Mutating an antibody Fv against ribosomal protein uL30

The target was uL30, a protein of the bacterial large ribosomal subunit. Its site spanned helix, strand and loop surfaces rich in basic side chains.

Target: MAEKKKSKLKITLVKSLIGRPETQRRTVRALGLTRMHQTVEQNDVPQIRGMVNRIRHLVKVEEA

Starting Fv: VH: EVQLVESGGGLVQPGGSLRLSCAASEITKSIKRSRWVRQAPGKGLEWVSDIFLKSIINYADSVKGRFSISRDNSKNTMYLQMSDLRAEDTAVYYCARGTKSLPNVLAVWGQGTTVTVSS VL: DIQMTQSPASLSASVGDRVTISCQASQDVFDDLNWYQHKPGRAPKLLIFDASKLHTGVPSRFSGSGSGTHFTLTISSLQPEDIATYYCLQSDGPHITFGGGTKVEIK

Structure prediction before any mutation:
């Protein structure tokens, strides 16, 4: 059985975290995002998809 | 510059199925998120579903379990498969997406396609 | 879900009048609030995003203000082409929600 190569996501913070709930800020930080317009790469796995979905209004997502 | 065209609407009986399509005039790599919004007769706008990537999909509670959103990037087309249709699903269905500069905002809209669910 | 309440449901004004439309959220939505214009037989049109930012190509007579739970859309000098239904949209909750709409007519 052939193992499929995991795809990656480019995630960019596009909205300010100022005044937002700590749960949203924690999720953003857990993705490795610390600044406006910063882009990080993450594996496209269920945990990462769940985190992105929780803060979907704060980020832009592209396939790497 | 980007144009969206919905199709697939029509008259269907309760319990029936329809598949809606939303074709885009060009592909944009920075905008993968596409959404369905509907308006029932005499009512306001209501969000139905969105798709970021194949694996990042959300539904309104009123359609969850009955509707399925998908996308075919080779055809630059988004689909909404509607099943177990009910009278309250009667509406004009719009597709919408962002722009390069506003990727998460409903900035570009199609003209809409009408679904009528009637016995 | 976050409920969005618009007021008034409809209004009638003269050309040149200042028109103000209110939108109230059932919980804090920060600045995640957009405004749309919708004319019969046409697609909705984005006017304002992020509570107060004017979308490209939208006349400057349109403006948005507010944050948190109370937002307003203002048309500083109503024009005949502004006859439409206006909707607010919040995008901060798990599901996005529109207000019920405000129908604007000319006397």

Nothing was measured experimentally; all structures and binding effects were computational predictions. Numbering is sequential along each chain. Binder residues are labelled VH or VL, unlabelled residues are the target's, and "the parent" means the best design so far.

1. VH I56D + VL D50Q + VL P94Q was predicted to associate less readily than the parent. VH Ile56 (CDR-H2) had packed against Arg49 and Asn53, VL Asp50 (CDR-L2) had paired with Lys15, and the VL Pro94 backbone (CDR-L3) had hydrogen-bonded to Arg56. The variant could not be placed reliably, leaving the cause uncertain.

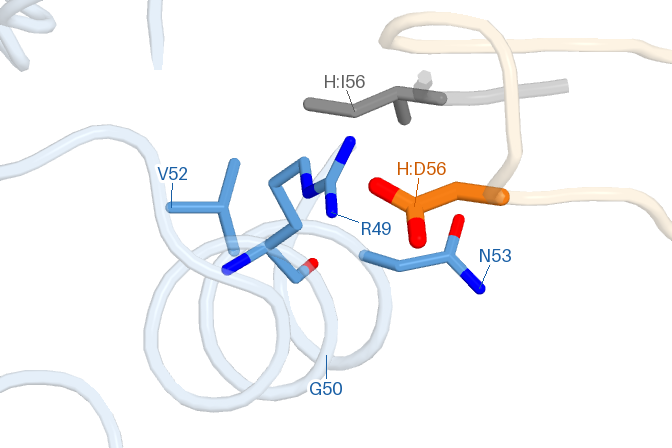
VH I56D near Arg49 and Asn53, with the old side chain gray, the new one orange and target residues blue. Here and below, any dashes link polar atoms that lie close in one sampled model; the text goes by what most predictions agree on, which may be fewer bonds.

2. For binding, VH S55G + VL F30L was modelled as neutral. Glycine removed the CDR-H2 hydrogen bond to Arg49. In CDR-L1, leucine kept Gly19 and Arg20 but missed Pro21, and VL Asp31 lost its Arg20 salt bridge. New packing of VH Leu53 against Arg49 may have compensated.

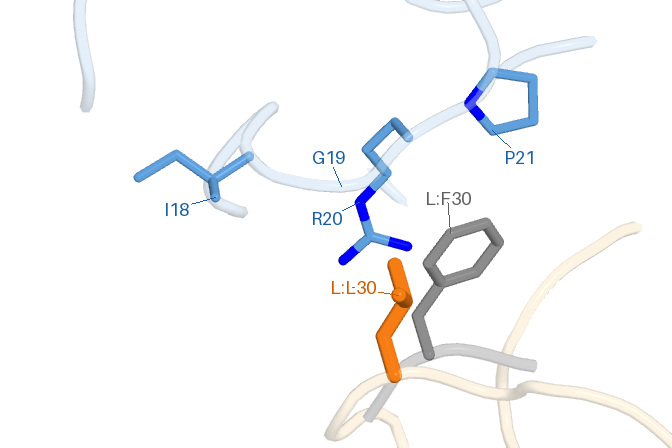
VL F30L beside Gly19, Arg20 and Pro21.

3. The expected effect of VH I56L + VH N104D on affinity was detrimental. These mutations reshaped the side chain against Arg49 and Asn53 and charged a CDR-H3 residue that had hydrogen-bonded to the Arg56 and Val59 backbone. No dependable pose emerged to separate their effects.

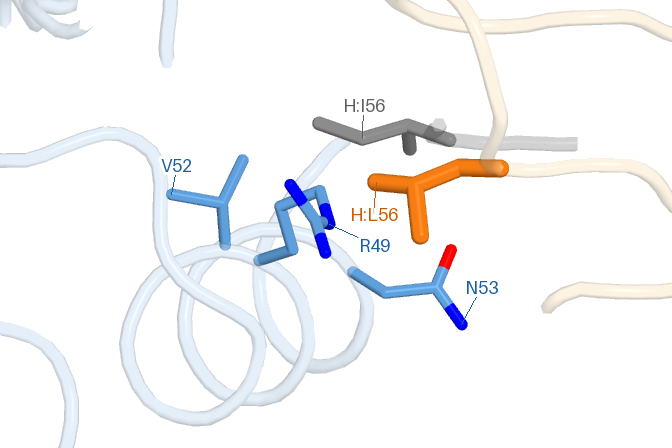
VH I56L near Arg49, Val52 and Asn53.

4. VH K32L + VH D50F left the predicted hold about unchanged. CDR-H1 lost a glancing contact with Glu63, while the CDR-H2 phenylalanine packed against Arg56, which aspartate had only brushed. Gains elsewhere, including packing on Val52 and Val61, perhaps balanced VH Asn104's lost hydrogen bond to Arg56.

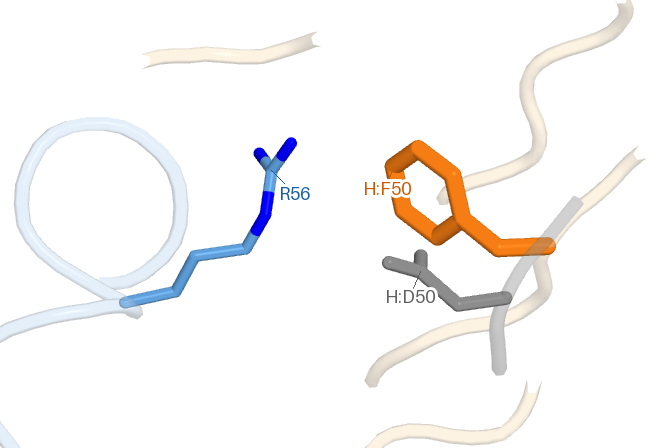
VH D50F beside Arg56.

5. With VH L53R + VL D31A + VL D32E, the complex was predicted to form far less readily. VH Leu53 (CDR-H2) had packed against Leu9, and both CDR-L1 aspartates had bridged to Lys15 and Arg20. Disturbing that charge pairing plausibly hurt, though the pose was too uncertain to tell.

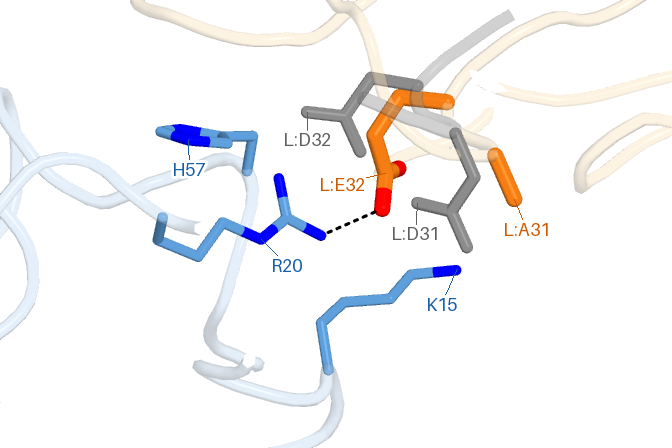
VL D31A + VL D32E near Lys15, Arg20 and His57.

6. VH K29F + VH R33D + VL D92N was predicted to associate more readily and became the parent. In CDR-H1, VH Asp33 replaced a like-charge encounter with Arg56 by a salt bridge, a plausible source of gain, while VH Phe29 made no lasting contact. VL Asn92 (CDR-L3) traded an Arg20 salt bridge for a Gln24 hydrogen bond and kept its bond to His57. VH Asn104 and VL Pro94 lost their hydrogen bonds to Arg56.

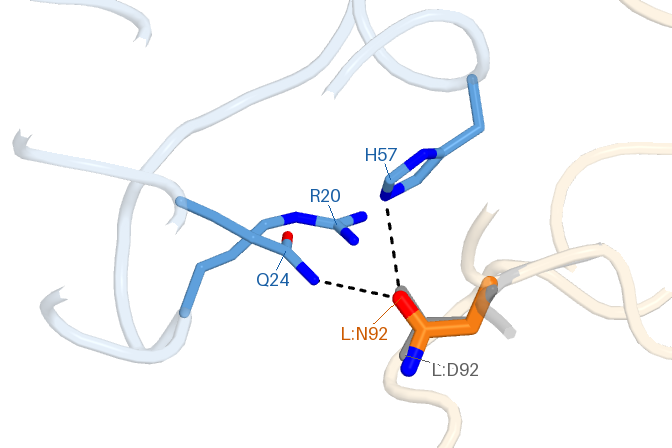
VL D92N with Arg20, Gln24 and His57.

7. VH P103K + VL S91I + VL N92I was modelled as detrimental to binding. The CDR-H3 lysine lost proline's packing against Lys60, possibly through charge repulsion. VL Ile92 packed on His57 but could not replace asparagine's hydrogen bonds, and VL Ile91 still only grazed His57. The VH Asp33 bridge to Arg56 also disappeared.

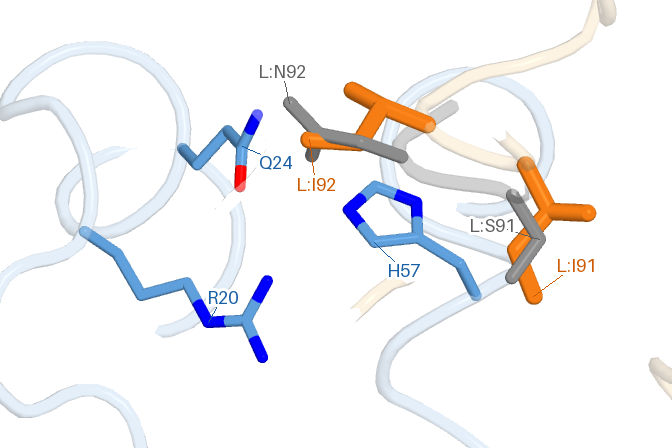
VL S91I + VL N92I near Arg20, Gln24 and His57.

8. The expected effect of VH N104K + VL F30M + VL D32T on affinity was strongly detrimental. VH Lys104 hydrogen-bonded to the Arg56 and Val59 backbone instead of His57, and VL Met30 missed Pro21. Probably more costly, neutral VL Thr32 abandoned Lys15 and Arg20, while VL Asp31 also lost Arg20.

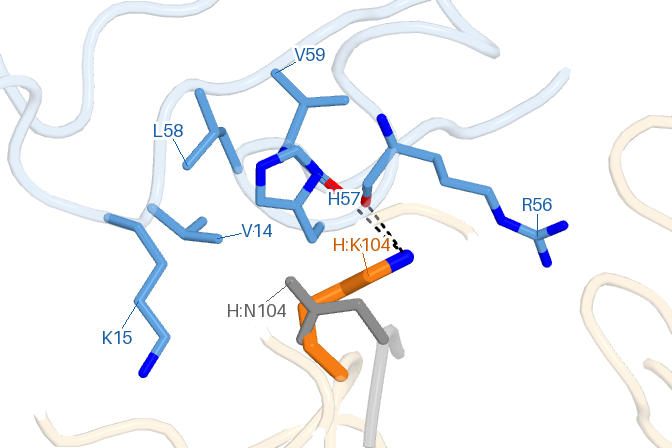
VH N104K near Arg56, His57 and Val59.

9. VH L53F + VL D31N + VL D32Y loosened the predicted hold. VH Phe53 extended packing from Val61 to Leu9, Glu62 and Glu63, and VL Tyr32 packed broadly and hydrogen-bonded to Arg20. But CDR-L1 lost its salt bridges, as did VH Asp33, suggesting that extra surface could not replace charge pairing.

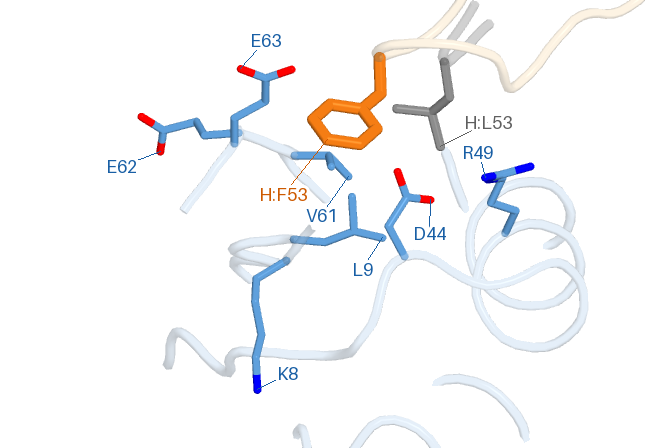
VH L53F with Leu9, Val61, Glu62 and Glu63.

10. With VH R35E + VH L53K, the complex was predicted to form less readily. VH Glu35 (CDR-H1) turned a like-charge approach to Arg56 into a salt bridge, but VH Asp33 lost its own, so the pairing merely moved. VH Lys53 kept Val61 and reached Glu62 and Glu63 without bridging to them, perhaps a poor exchange for hydrophobic leucine.

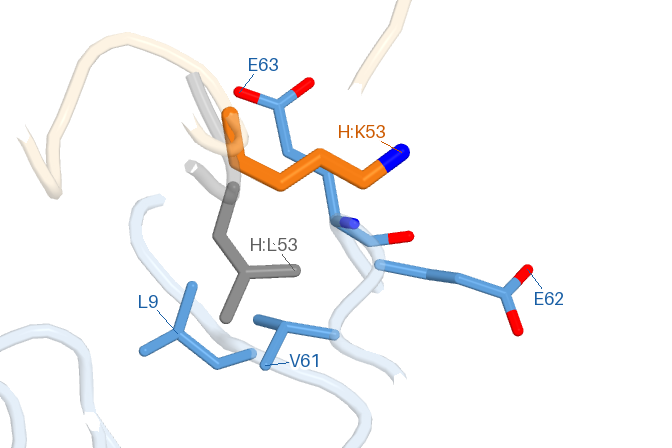
VH L53K near Leu9, Val61, Glu62 and Glu63, with the old binder overlaid on the new pose.

11. VH K100W + VL D32Q was predicted to associate less readily than the parent. The CDR-H3 tryptophan packed against Lys60 and Glu62, where lysine had only skimmed Lys60. Uncharged VL Gln32, however, lost the bridges to Lys15 and Arg20. VL Asp31 released Lys15 and VL Asn92 released Gln24, so polar losses probably dominated.

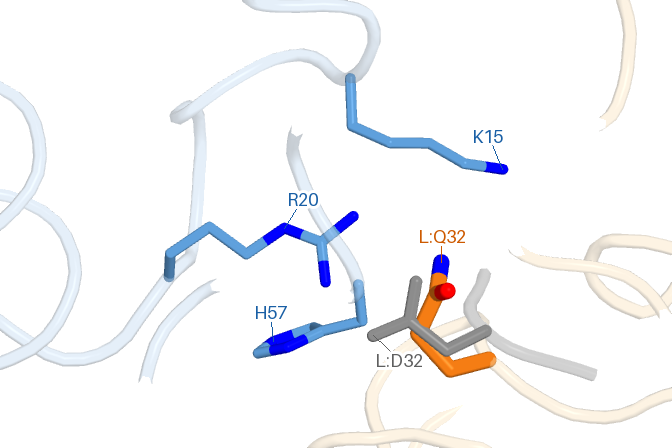
VL D32Q near Lys15, Arg20 and His57.

12. For binding, VH N104T + VL S91D was modelled as beneficial, and both mutations were carried forward. VH Thr104 kept the packing against His57 without asparagine's backbone hydrogen bond, VL Asp91 only grazed His57, and VH Lys54 gained packing on Glu63. These contacts hardly explained the improvement, though added negative charge may have suited the basic site.

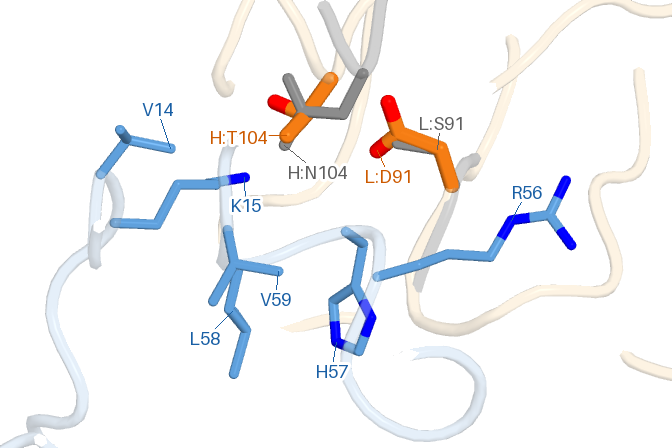
VH N104T + VL S91D near Lys15, Arg56 and His57.

13. The expected effect of VH I57K + VL F30Y + VL H95I on affinity was beneficial, making this the new parent. VL Tyr30 covered Gly19 as well as the Arg20 and Pro21 that phenylalanine had touched in the parent. VH Lys57 (CDR-H2) and VL Ile95 (CDR-L3), like their predecessors, made no stable contact. The tyrosine may have helped, but was never tested alone.

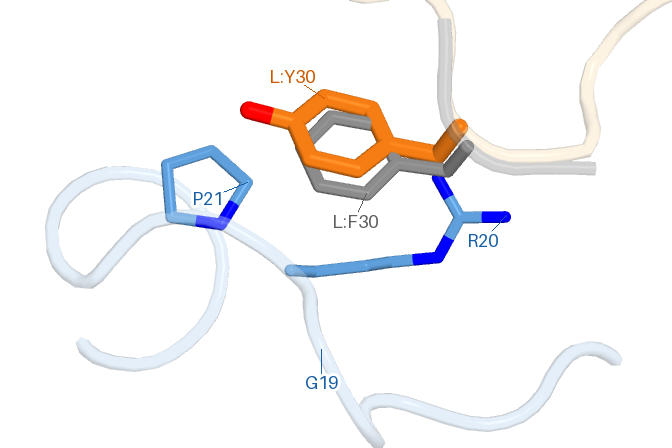
VL F30Y beside Gly19, Arg20 and Pro21.

14. VH F29W + VL D32E + VL D50Y made the predicted hold much looser. VH Trp29 gained packing on Lys60 and Glu62, and VL Glu32 kept the bridges to Lys15 and Arg20. However, VL Tyr50 reduced its Lys15 salt bridge to packing, and VL Tyr30 lost Arg20. The missing charge or the longer acid could have been responsible.

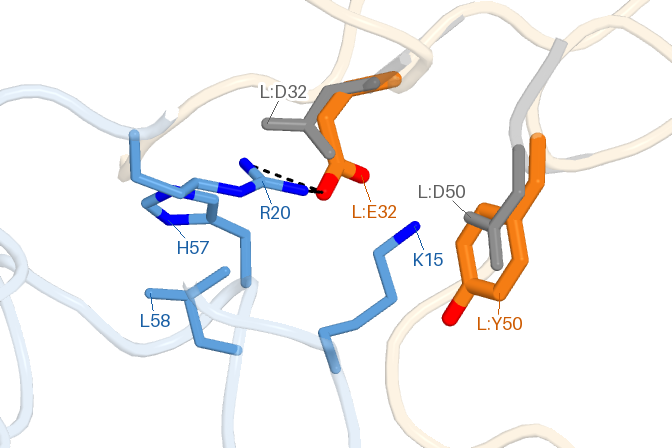
VL D32E + VL D50Y near Lys15, Arg20 and His57.

15. With VH S30R + VH N58T + VL N92S, the complex was predicted to form about as readily, and the parent stayed. VH Arg30 (CDR-H1) made no steady contact, and VH Thr58 (CDR-H2) shed faint ones with Asn53 and Arg56. VL Ser92 lost the hydrogen bonds to Gln24 and His57, suggesting these were dispensable.

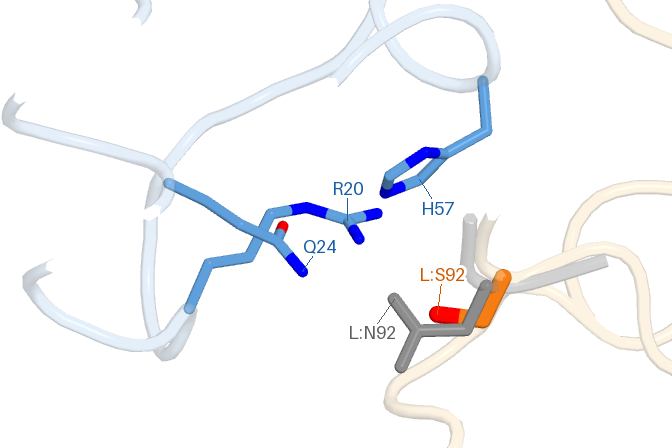
VL N92S near Arg20, Gln24 and His57.

16. VH S30W + VL D32Y + VL P94D was predicted to associate far less readily. VH Trp30 gained packing on Lys60 and Glu62, while VL Asp94 remained peripheral. VL Tyr32 hydrogen-bonded to Arg20 and Gln24 but forfeited the salt bridges, and VL Tyr30 lost Gly19 and Arg20. Again, bulk seemed a poor substitute for aspartate.

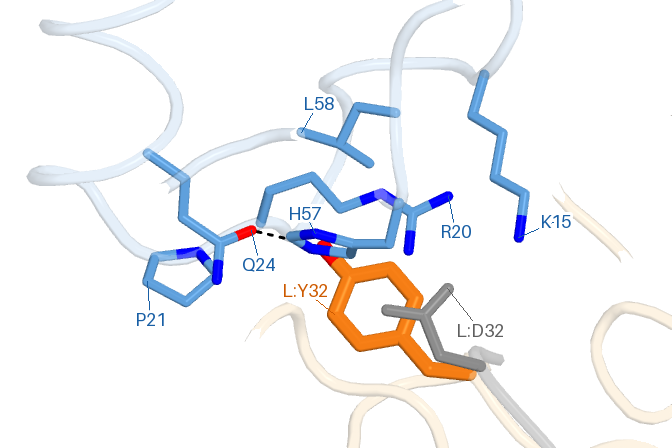
VL D32Y with Lys15, Arg20, Gln24 and His57.

The best design was variant 13, predicted to bind far better than the start, with a confidently modelled interface. It carried VH K29F + R33D + I57K + N104T and VL F30Y + S91D + D92N + H95I.

Final Fv: VH: EVQLVESGGGLVQPGGSLRLSCAASEITFSIKDSRWVRQAPGKGLEWVSDIFLKSIKNYADSVKGRFSISRDNSKNTMYLQMSDLRAEDTAVYYCARGTKSLPTVLAVWGQGTTVTVSS VL: DIQMTQSPASLSASVGDRVTISCQASQDVYDDLNWYQHKPGRAPKLLIFDASKLHTGVPSRFSGSGSGTHFTLTISSLQPEDIATYYCLQDNGPIITFGGGTKVEIK

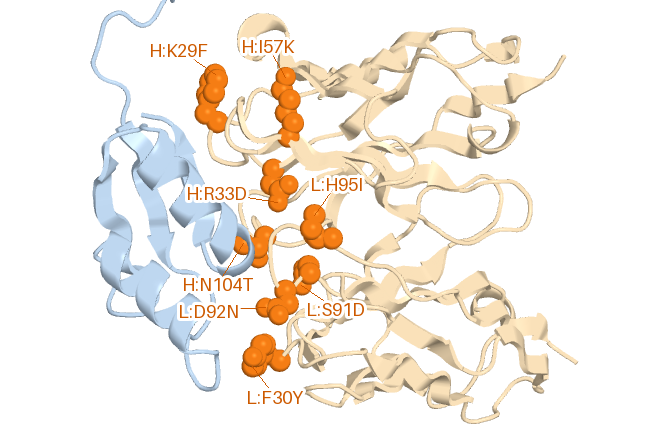
The final complex, with the target pale blue, the binder pale orange and mutated side chains as orange spheres.

Above all, the predictions favored aspartates at VL 31, 32 and 50 facing Lys15 and Arg20. Every variant replacing one of them fared worse, even with glutamate at VL 32, although always alongside other mutations. They also favored an aromatic at VL 30 over Gly19 to Pro21, a small polar residue at VL 92, and proline at VH 103 and threonine at VH 104 against Lys60 and His57.

In CDR-H2, the favored arrangement packed hydrophobic VH Phe52, Leu53 and Ile56 against the helix from Arg49 to Arg56. An acid near Arg56 also appeared useful, although VH Asp50, rather than VH Asp33, supplied that bridge in the final model. The changes to avoid, on these predictions, were basic residues at VH 53, 103 or 104, and trading the VL salt bridges for bulkier packing.